# Nanobody design against ribonuclease H

Target, ribonuclease H from Panagrolaimus sp. JU765: MPIFRNRRGRLVGTVWTDGCCYRNGSGNPKAGYGTYWGDEHYLNSYGPLPSSNATNNRAELYAVYYAINQAIDEGVKYLRIRTDSAYVKNIFTDWIYYWENNGWKNARGHPVKNQRLIKEIMELIDEHIDVDFIHILRDSEKENSEADTLAKMGAKQY

Starting nanobody, numbered sequentially along the chain: QVQLQESGGGLVQAGGSLRLSCKASGITVSNYVMTWYRQAPGKERELVALILRNGTTLTVDSVKGRFTISRDNVQNTVYLEMNNLKPEDTAVYYCNAWDPDTDTDYWGQGTQVTVSS

Predicted structure:
């Protein structure tokens, strides 16, 4: 079950997130996010991102942000996020510790991209919910394919 | 020569029910994300309900509990059961078949649903 009570009565959840961004040679990029909680799950969701801000990495982050807010609204206290994004995994398991101590600069001394969204995600985690980021290989889990389909549906809404 | 043929629309009083059908030929409906859209006069087309290739359904909040999408793989047909219809449900309803792997869409011609108060 994607959301269940553990032995201590706390809600635990698992969600697959995905983001996508289409580019074309003449127009604005189109991006979407998807969250897949399981077959027939009422929390399964999708939506677009603003085209002026759209990148694949930002869509992946936004899908995580959206899923965390869904989990908090449901009272989930421990959330596993399964993603095929190495970017998401590396941020929250490694890179953020350096950035907090170096003023949020990348290796070239420039401001880290997507800082505001990353900080908003960290604030939610710090205040409301424990999150475990699980990096999965693309096509290794069928549920990730459904999250991908939802993200693409979100990108169609432009 | 893919074809999606909608049927089952018409005039109904508020509170009534209709069942829309989308019969497909040239494709197998279970290989596509099948979606019902609607478009009211002067408004943009909006998604109403979808069924993923694995059979999972998703319905927008405005029709949740009143509309149900389903799929019959033997008849190669997708349905929209519409209950407790309201005047704001008045629109042309379109069936769509989408292959997310190739980004290929097919559209039906639409069927009119009119809900009178």
């Amino acid at each position: 079950m994607p959301i269940f009570r553990n032995r201590r009565g706390r809600l635990v959840g698992t969600v697959w997130t995905d983001g996508c961004c289409y580019r074309n040679g003449s127009g604005n990029p189109k991006a979407g996010y998807g969250t897949y909680w399981g077959d027939e799950h009422y929390l399964n969701s999708y939506g677009p991102l603003p085209s002026s801000n759209a990148t694949n990495n930002r869509a992946e982050l936004y899908a995580v942000y959206y899923a965390i807010n869904q989990a908090i609204d449901e009272g989930v206290k421990y959330l596993r996020i399964r993603t095929d994004s190495a970017y998401v995994k590396n941020i929250f398991t490694d890179w953020i510790y350096y950035w907090e101590n170096n003023g949020w600069k990348n290796a070239r001394g420039h401001p880290v991209k997507n800082q505001r969204l990353i900080k908003e995600i960290m604030e939610l985690i710090d205040e409301h919910i424990d999150v475990d980021f699980i990096h999965i290989l693309r096509d290794s889990e069928k549920e990730n394919s459904e999250a991908d389909t939802l993200a693409k549906m979100g990108a169609k809404q432009y | 020569q893919v074809q999606l043929q909608e049927s089952g629309g018409g005039l109904v009083q508020a509170g009534g029910s209709l069942r829309l059908s989308c019969k497909a030929s040239g494709i197998t409906v279970s290989n596509y994300v099948m979606t019902w859209y609607r478009q009211a006069p002067g408004k943009e087309r909006e998604l109403v309900a979808l069924i993923l290739r694995n059979g999972t359904t998703l319905t927008v909040d405005s029709v949740k509990g009143r509309f149900t999408i389903s799929r019959d793989n033997v008849q190669n047909t997708v349905y929209l059961e519409m209950n407790n219809l309201k005047p704001e449900d008045t629109a042309v309803y379109y069936c769509n078949a989408w292959d997310p792997d190739t980004d290929t869409d097919y559209w039906g011609q639409g069927t009119q649903v009119t809900v009178s108060s």

All structures were computed models of target and binder, and all binding outcomes were predictions drawn from them, not measurements.

Step 1. L52F and predicted binding to the target: the direction was downward. Binder Leu52, in CDR2, had only grazed target Tyr36, Glu146 and Thr149. With phenylalanine there, the binder could not be placed reliably on the target. The larger, rigid ring may not have fitted the available space. The starting design remained the incumbent.

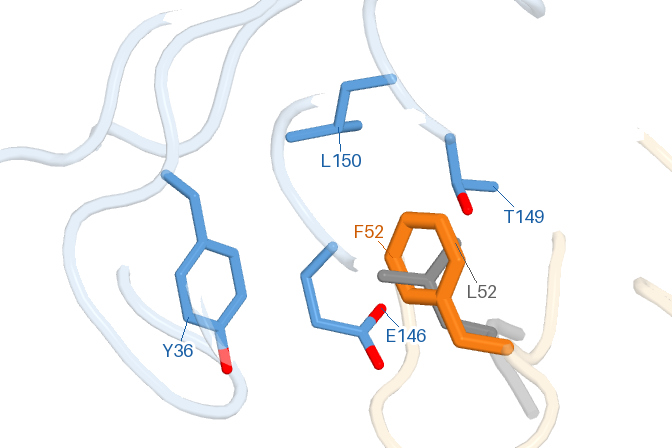
L52F beside target Tyr36, Glu146, Thr149 and Leu150, with the old side chain in gray, the new one in orange and target residues in blue. Dashes in these pictures mark polar contacts in a single prediction; the text follows the consensus of the predictions, so the two can differ.

Step 2. The V33I edit reduced predicted affinity for the target. Binder Val33, in CDR1, had lain just within reach of target Thr149 and Met153. Isoleucine added only one carbon, yet the modelled binding arrangement became uncertain. The light original contacts did not explain this, and valine stayed.

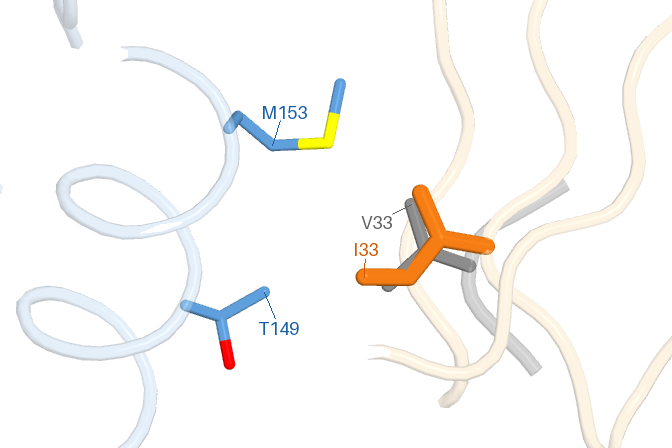
V33I with target Thr149 and Met153.

Step 3. With W98T in place, the binder roughly matched the incumbent in predicted binding. Binder Trp98, in CDR3, had rested against Lys152, Met153 and Lys156 on a target helix, whereas threonine scarcely reached the last two. Elsewhere, binder Val33 settled against target Met153, and binder Arg53 lost its hydrogen bond to target Thr149. The large ring seemed dispensable, but the edit was not kept.

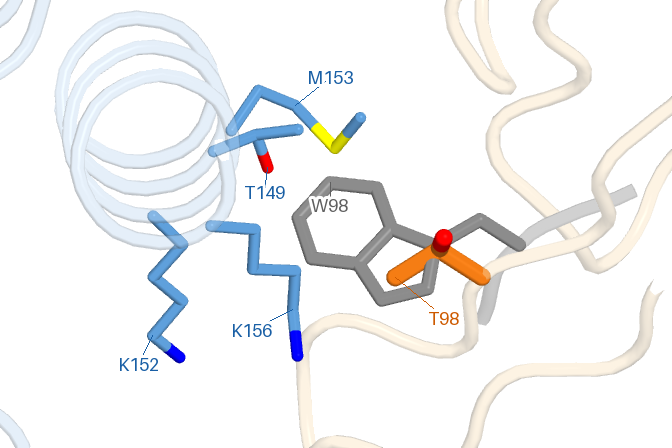
W98T with target Thr149, Lys152, Met153 and Lys156.

Step 4. With R53L and N54D in place, the modelled binder appeared to underperform the incumbent. In CDR2, binder Arg53 had hydrogen-bonded to target Thr149, while binder Asn54 had bonded to target Tyr36 and Asp39 and leaned on Glu146. The variant had no dependable placement and was dropped. Removing a positive charge and adding a negative one near two target acids may have caused repulsion, though neither edit was tested alone.

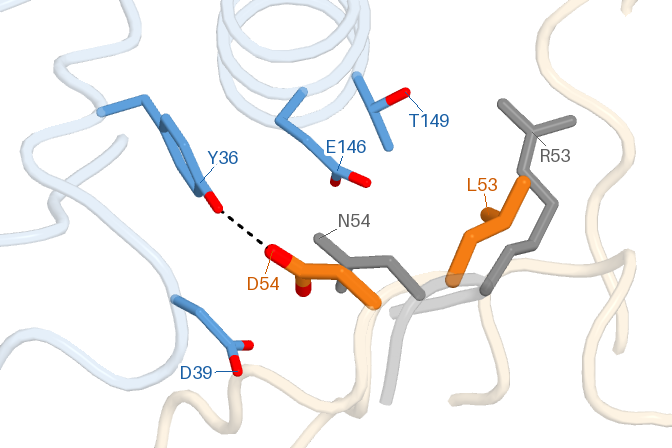
R53L and N54D with target Tyr36, Asp39, Glu146 and Thr149.

Step 5. Given W98E, predicted binding to the target dropped. Glutamate might in principle have paired with target Lys152 or Lys156, both touched by binder Trp98, but no convincing complex emerged. The position also faced target Met153, and placing a charge against that nonpolar side chain was plausibly costly. Tryptophan was retained.

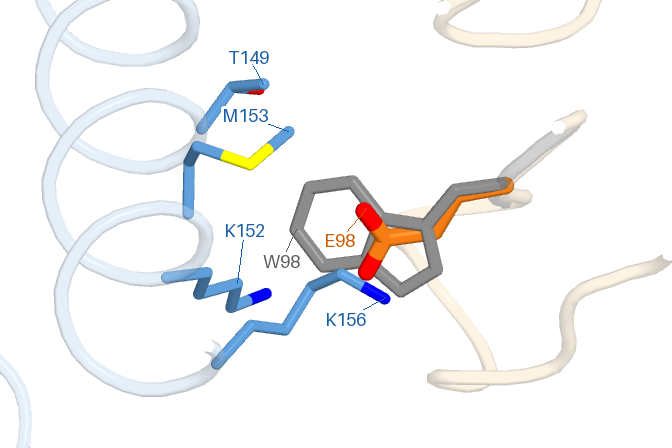
W98E laid onto the earlier design's pose, with target Thr149, Lys152, Met153 and Lys156.

Step 6. L52P and predicted binding to the target: the direction was downward. Binder Leu52 had made only glancing contact with target Tyr36, Glu146 and Thr149, and the proline variant could not be positioned with confidence. Proline restricts the backbone and lacks an amide hydrogen, so it may have distorted CDR2. The incumbent stood.

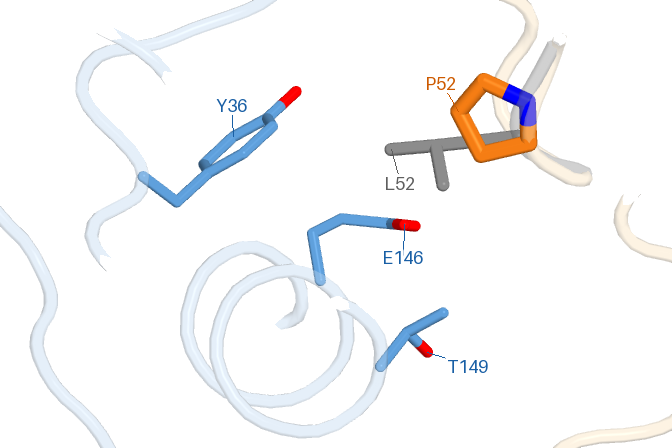
L52P laid onto the earlier design's pose, with target Tyr36, Glu146 and Thr149.

Step 7. The W98M edit enhanced predicted affinity for the target. Binder Met98 kept tryptophan's packing against target Met153 and Lys156 but gave up Lys152. Binder Asp103 gained a hydrogen bond to target Tyr22, while binder Arg53 lost its bond to target Thr149. Taken with the threonine and glutamate results, this suggested that a flexible, nonpolar side chain of moderate size suited the helix surface. W98M was carried forward.

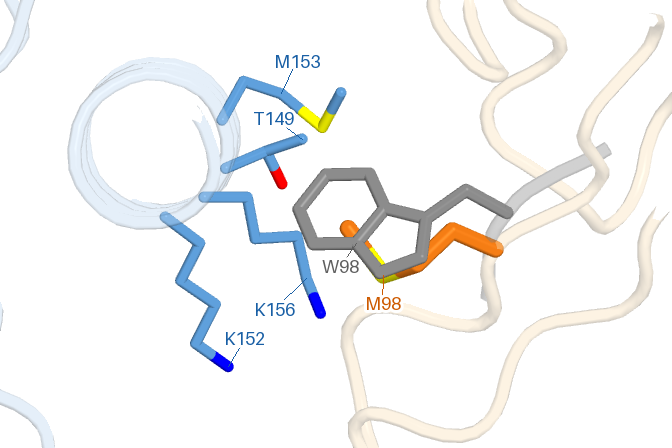
W98M with target Thr149, Lys152, Met153 and Lys156.

Step 8. With N54S in place, the binder was predicted to underperform the incumbent by a wide margin. Binder Asn54 had been hydrogen-bonding to target Tyr36, Asp39 and Glu146, and the serine variant yielded no trustworthy binding arrangement. A short hydroxyl side chain probably could not span the partners that the amide had reached. Asparagine stayed.

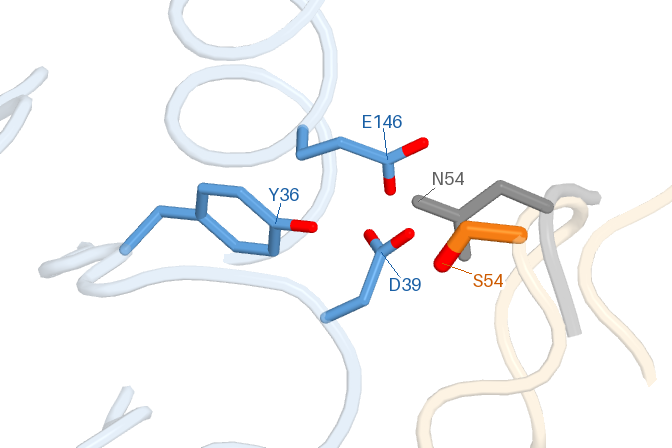
N54S with target Tyr36, Asp39 and Glu146.

Step 9. With T57R in place, the modelled binder appeared to outbind the incumbent by a large margin. Binder Thr57, in CDR2, had hydrogen-bonded to target Glu40 in the starting design but only brushed it in the incumbent. Arginine formed a salt bridge with that glutamate, and its reach and positive charge likely accounted for the gain. The new incumbent carried W98M and T57R.

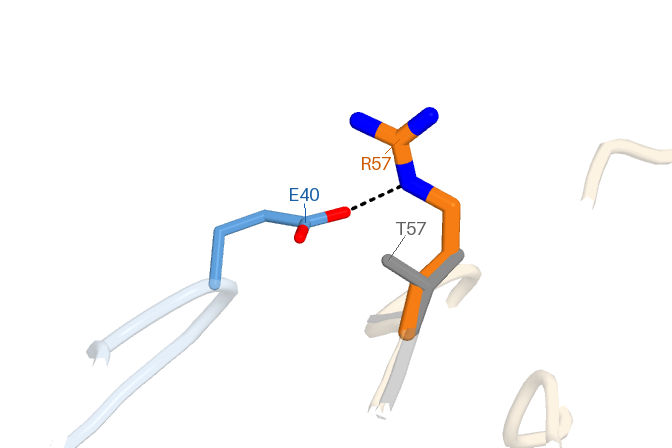
T57R with target Glu40.

Step 10. Given R57E, predicted binding to the target dropped steeply. The edit replaced binder Arg57, the salt-bridge partner of target Glu40, with another acid, and the complex was no longer well defined. Repulsion between like charges was the likely cause, consistent with the gain from arginine. Arg57 was retained.

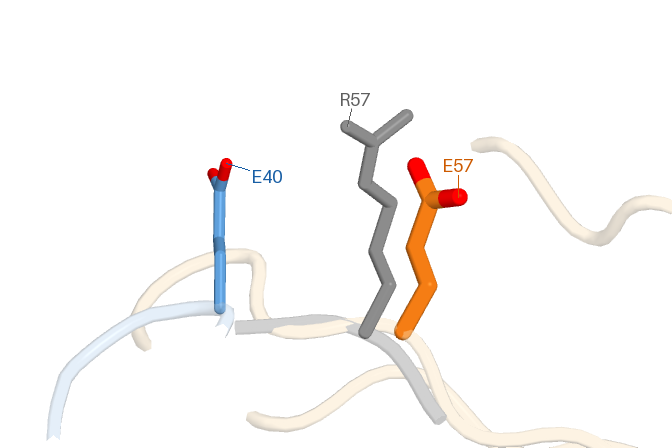
R57E with target Glu40.

Step 11. L58M with D103N, and predicted binding to the target: the direction was upward. In CDR2, binder Met58 lay against target Asn44, Tyr46 and Leu150, as leucine had. In CDR3, binder Asn103 still rested on target Tyr22 but lacked aspartate's hydrogen bond to it and salt bridge with target Lys152. Methionine may have fitted its patch more closely, but the contacts did not clearly explain the gain, and neither edit could be credited alone. Both joined the incumbent.

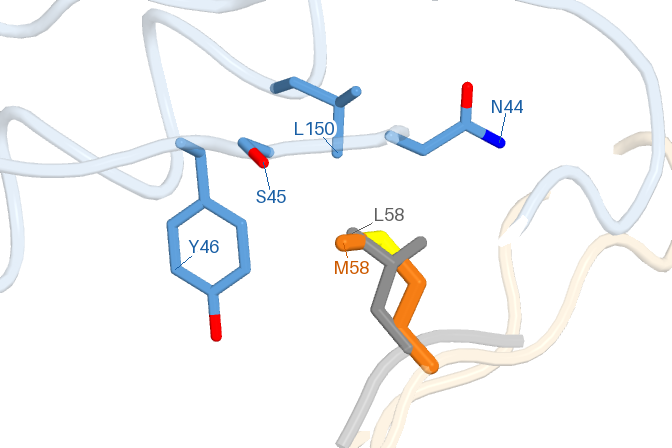
L58M with target Asn44, Ser45, Tyr46 and Leu150.

Step 12. The L52S edit greatly reduced predicted affinity for the target. By this stage binder Leu52 was packed against target Glu146 and Leu150, and with serine the binder's placement became unreliable. Since phenylalanine and proline had also fared worse, the position seemed to need leucine's particular size and shape as well as its nonpolar surface. The edit was discarded.

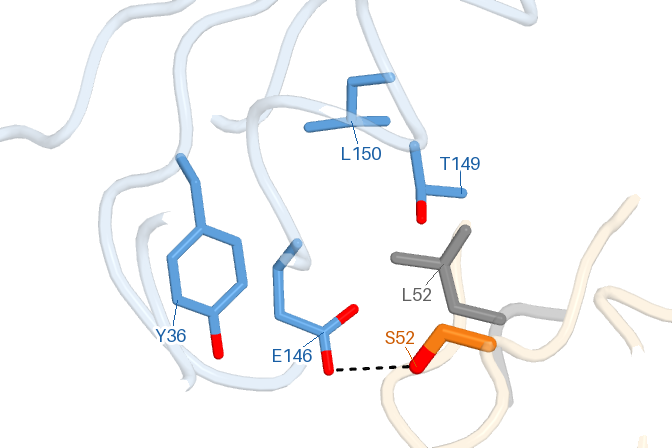
L52S with target Tyr36, Glu146, Thr149 and Leu150.

Step 13. With D105G in place, the binder fell far below the incumbent in predicted binding. Binder Asp105, in CDR3, had formed a salt bridge with target Lys156 at the start but by now hardly met it. Glycine made no consistent target contact. So small a change in contacts did not explain the loss, which may have come from a looser loop or the missing negative charge. Aspartate stayed.

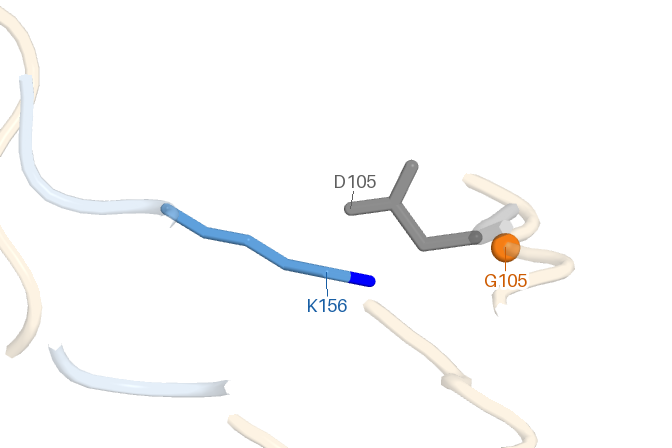
D105G with target Lys156.

Step 14. With T35D and N54Y in place, the modelled binder appeared to underperform the incumbent severely. Binder Thr35, in CDR1, had skimmed target Met153, and aspartate there held no stable contact. Binder Tyr54 exchanged asparagine's hydrogen bonds to target Tyr36 and Asp39 for packing against Lys142, Ser145 and Glu146 and a backbone hydrogen bond to Glu146. Binder Arg53 and Thr56 gained contacts, but Thr56 lost its bond to the backbone of target Glu40, and binder Leu50 came away from target Tyr46 and Met153. CDR2 seemed to have shifted unfavorably, though either edit could have been responsible. Neither was kept.

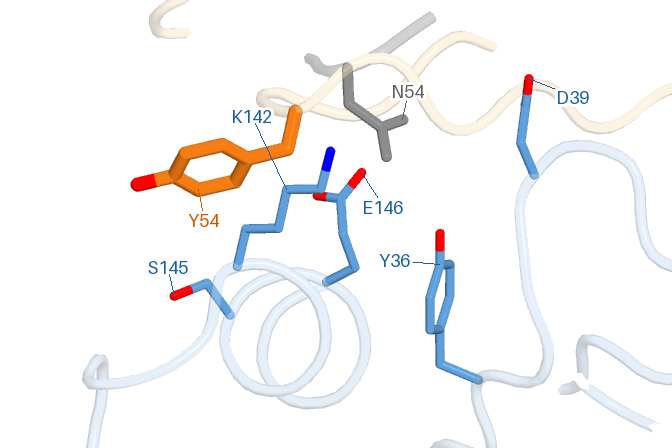
N54Y with target Tyr36, Asp39, Lys142, Ser145 and Glu146.

Step 15. Given V33M and N103W, predicted binding to the target dropped sharply. Binder Met33 added target Thr149 to valine's contact with Met153. Binder Trp103 spread beyond target Tyr22 to Cys20, Lys152, Ala155 and Lys156. Binder Leu47 gained packing against target Met153 as binder Leu50 lost it, while binder Thr56 lost its hydrogen bond to target Tyr36 and binder Arg57 its packing against target Glu40. The added bulk may have bought new contacts at the expense of the CDR2 fit. The pair was set aside.

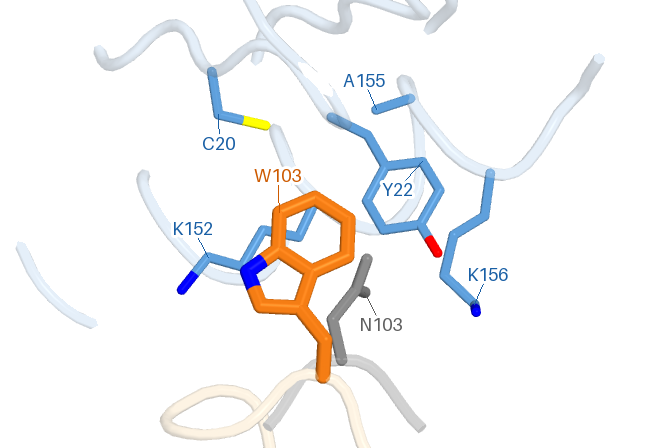
N103W with target Cys20, Tyr22, Lys152, Ala155 and Lys156.

Step 16. T56S with N103D, and predicted binding to the target: the direction was steeply downward. In CDR2, binder Ser56 kept threonine's hydrogen bond to the backbone of target Glu40 but lost the one to target Tyr36. Binder Asp103 recovered its hydrogen bond to target Tyr22 and salt bridge with target Lys152. Binder Met58 also reached target Ser45, while binder Leu52 left target Glu146. Because earlier incumbents had tolerated Asp103, T56S was a plausible cause, but it was not isolated. The incumbent was unchanged.

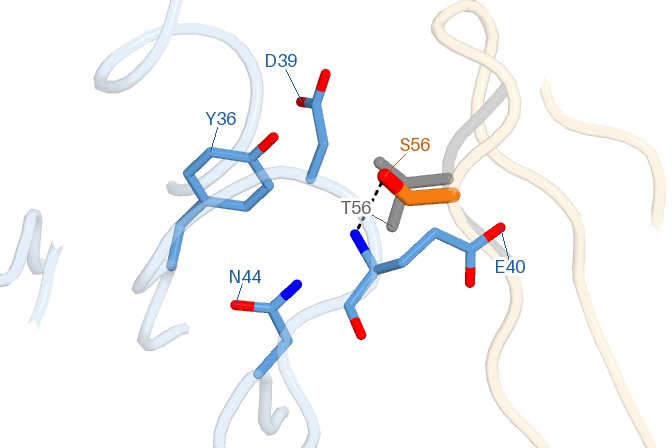
T56S with target Tyr36, Asp39, Glu40 and Asn44.

Step 17. The G55T edit strongly reduced predicted affinity for the target. Binder position 55, in CDR2, made only marginal contact with target Glu40 before and after. Its neighbors changed more: binder Thr56 lost its hydrogen bond to target Tyr36, and binder Arg57 stopped packing against target Glu40. Glycine probably allowed a turn that branched threonine could not easily adopt. Gly55 was retained.

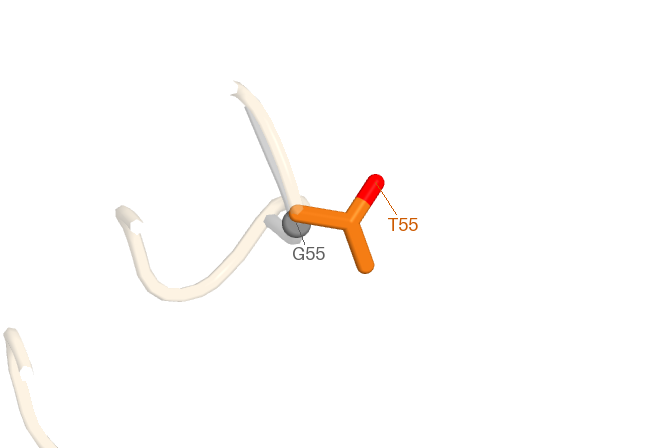
G55T, with no target residue close enough to be drawn.

Step 18. With M98I and P100Y in place, the binder was predicted to fall well short of the incumbent. Binder Ile98 lost methionine's packing against target Met153 and only grazed Lys156. Also in CDR3, binder Tyr100 lay against target Lys152, Met153 and Lys156 but lacked proline's backbone hydrogen bond to Lys152. Binder Asp101 formed a salt bridge with that lysine while approaching the like-charged target Asp148, and binder Arg53 bonded to target Thr149. Binder Leu50 lost target Tyr46, and binder Leu52 lost target Glu146 and Leu150. The large loss may have reflected a reshaped CDR3 disturbing CDR2 packing. Neither edit was kept.

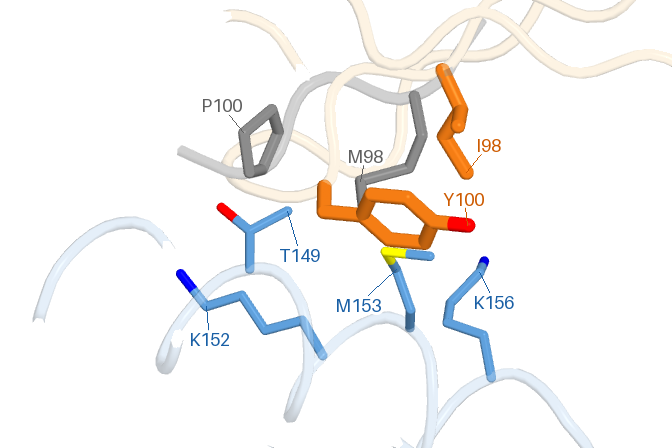
M98I and P100Y with target Thr149, Lys152, Met153 and Lys156.

The best design overall came from step 11 and carried T57R, L58M, W98M and D103N. It was predicted to bind far better than the starting nanobody, and its interface was modelled with confidence.

Final sequence: QVQLQESGGGLVQAGGSLRLSCKASGITVSNYVMTWYRQAPGKERELVALILRNGTRMTVDSVKGRFTISRDNVQNTVYLEMNNLKPEDTAVYYCNAMDPDTNTDYWGQGTQVTVSS

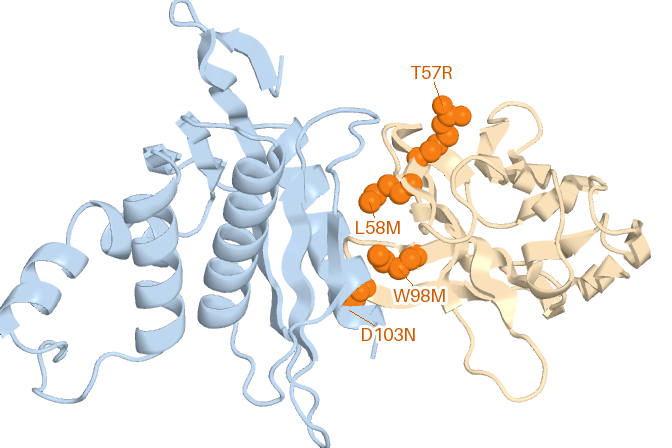
The whole final complex, with the target in pale blue, the binder in pale orange and the side chains that differ from the start as orange spheres.

The predictions favored a binder that met the target's acidic loop with a positive charge and well-placed hydrogen bonds. Binder Arg57, paired with target Glu40, gave the clearest gain. Binder Asn54 supplied an amide for target Tyr36 and Asp39, and binder Thr56 bonded to target Tyr36 and the Glu40 backbone. Between them, Gly55 probably preserved the shape of CDR2.

Around target Tyr46, Leu150 and Met153, the predictions favored nonpolar side chains of moderate size: binder Val33, framework Leu47, Leu50, Leu52, Met58 and Met98. Binder Pro100 added a backbone hydrogen bond to target Lys152, and binder Asn103 rested on target Tyr22, although Asn103 and Met58 were supported only as a pair.

The predictions disfavored acids at binder positions 57 and 98, serine at 54, and every replacement tried for Leu52. Lightly contacting binder residues such as Gly55 and Asp105 were best left alone. Variants with new aromatic rings at binder positions 54, 100 or 103, each accompanied by a second edit, gained contacts but disturbed existing ones in CDR2 and were predicted to bind far more weakly.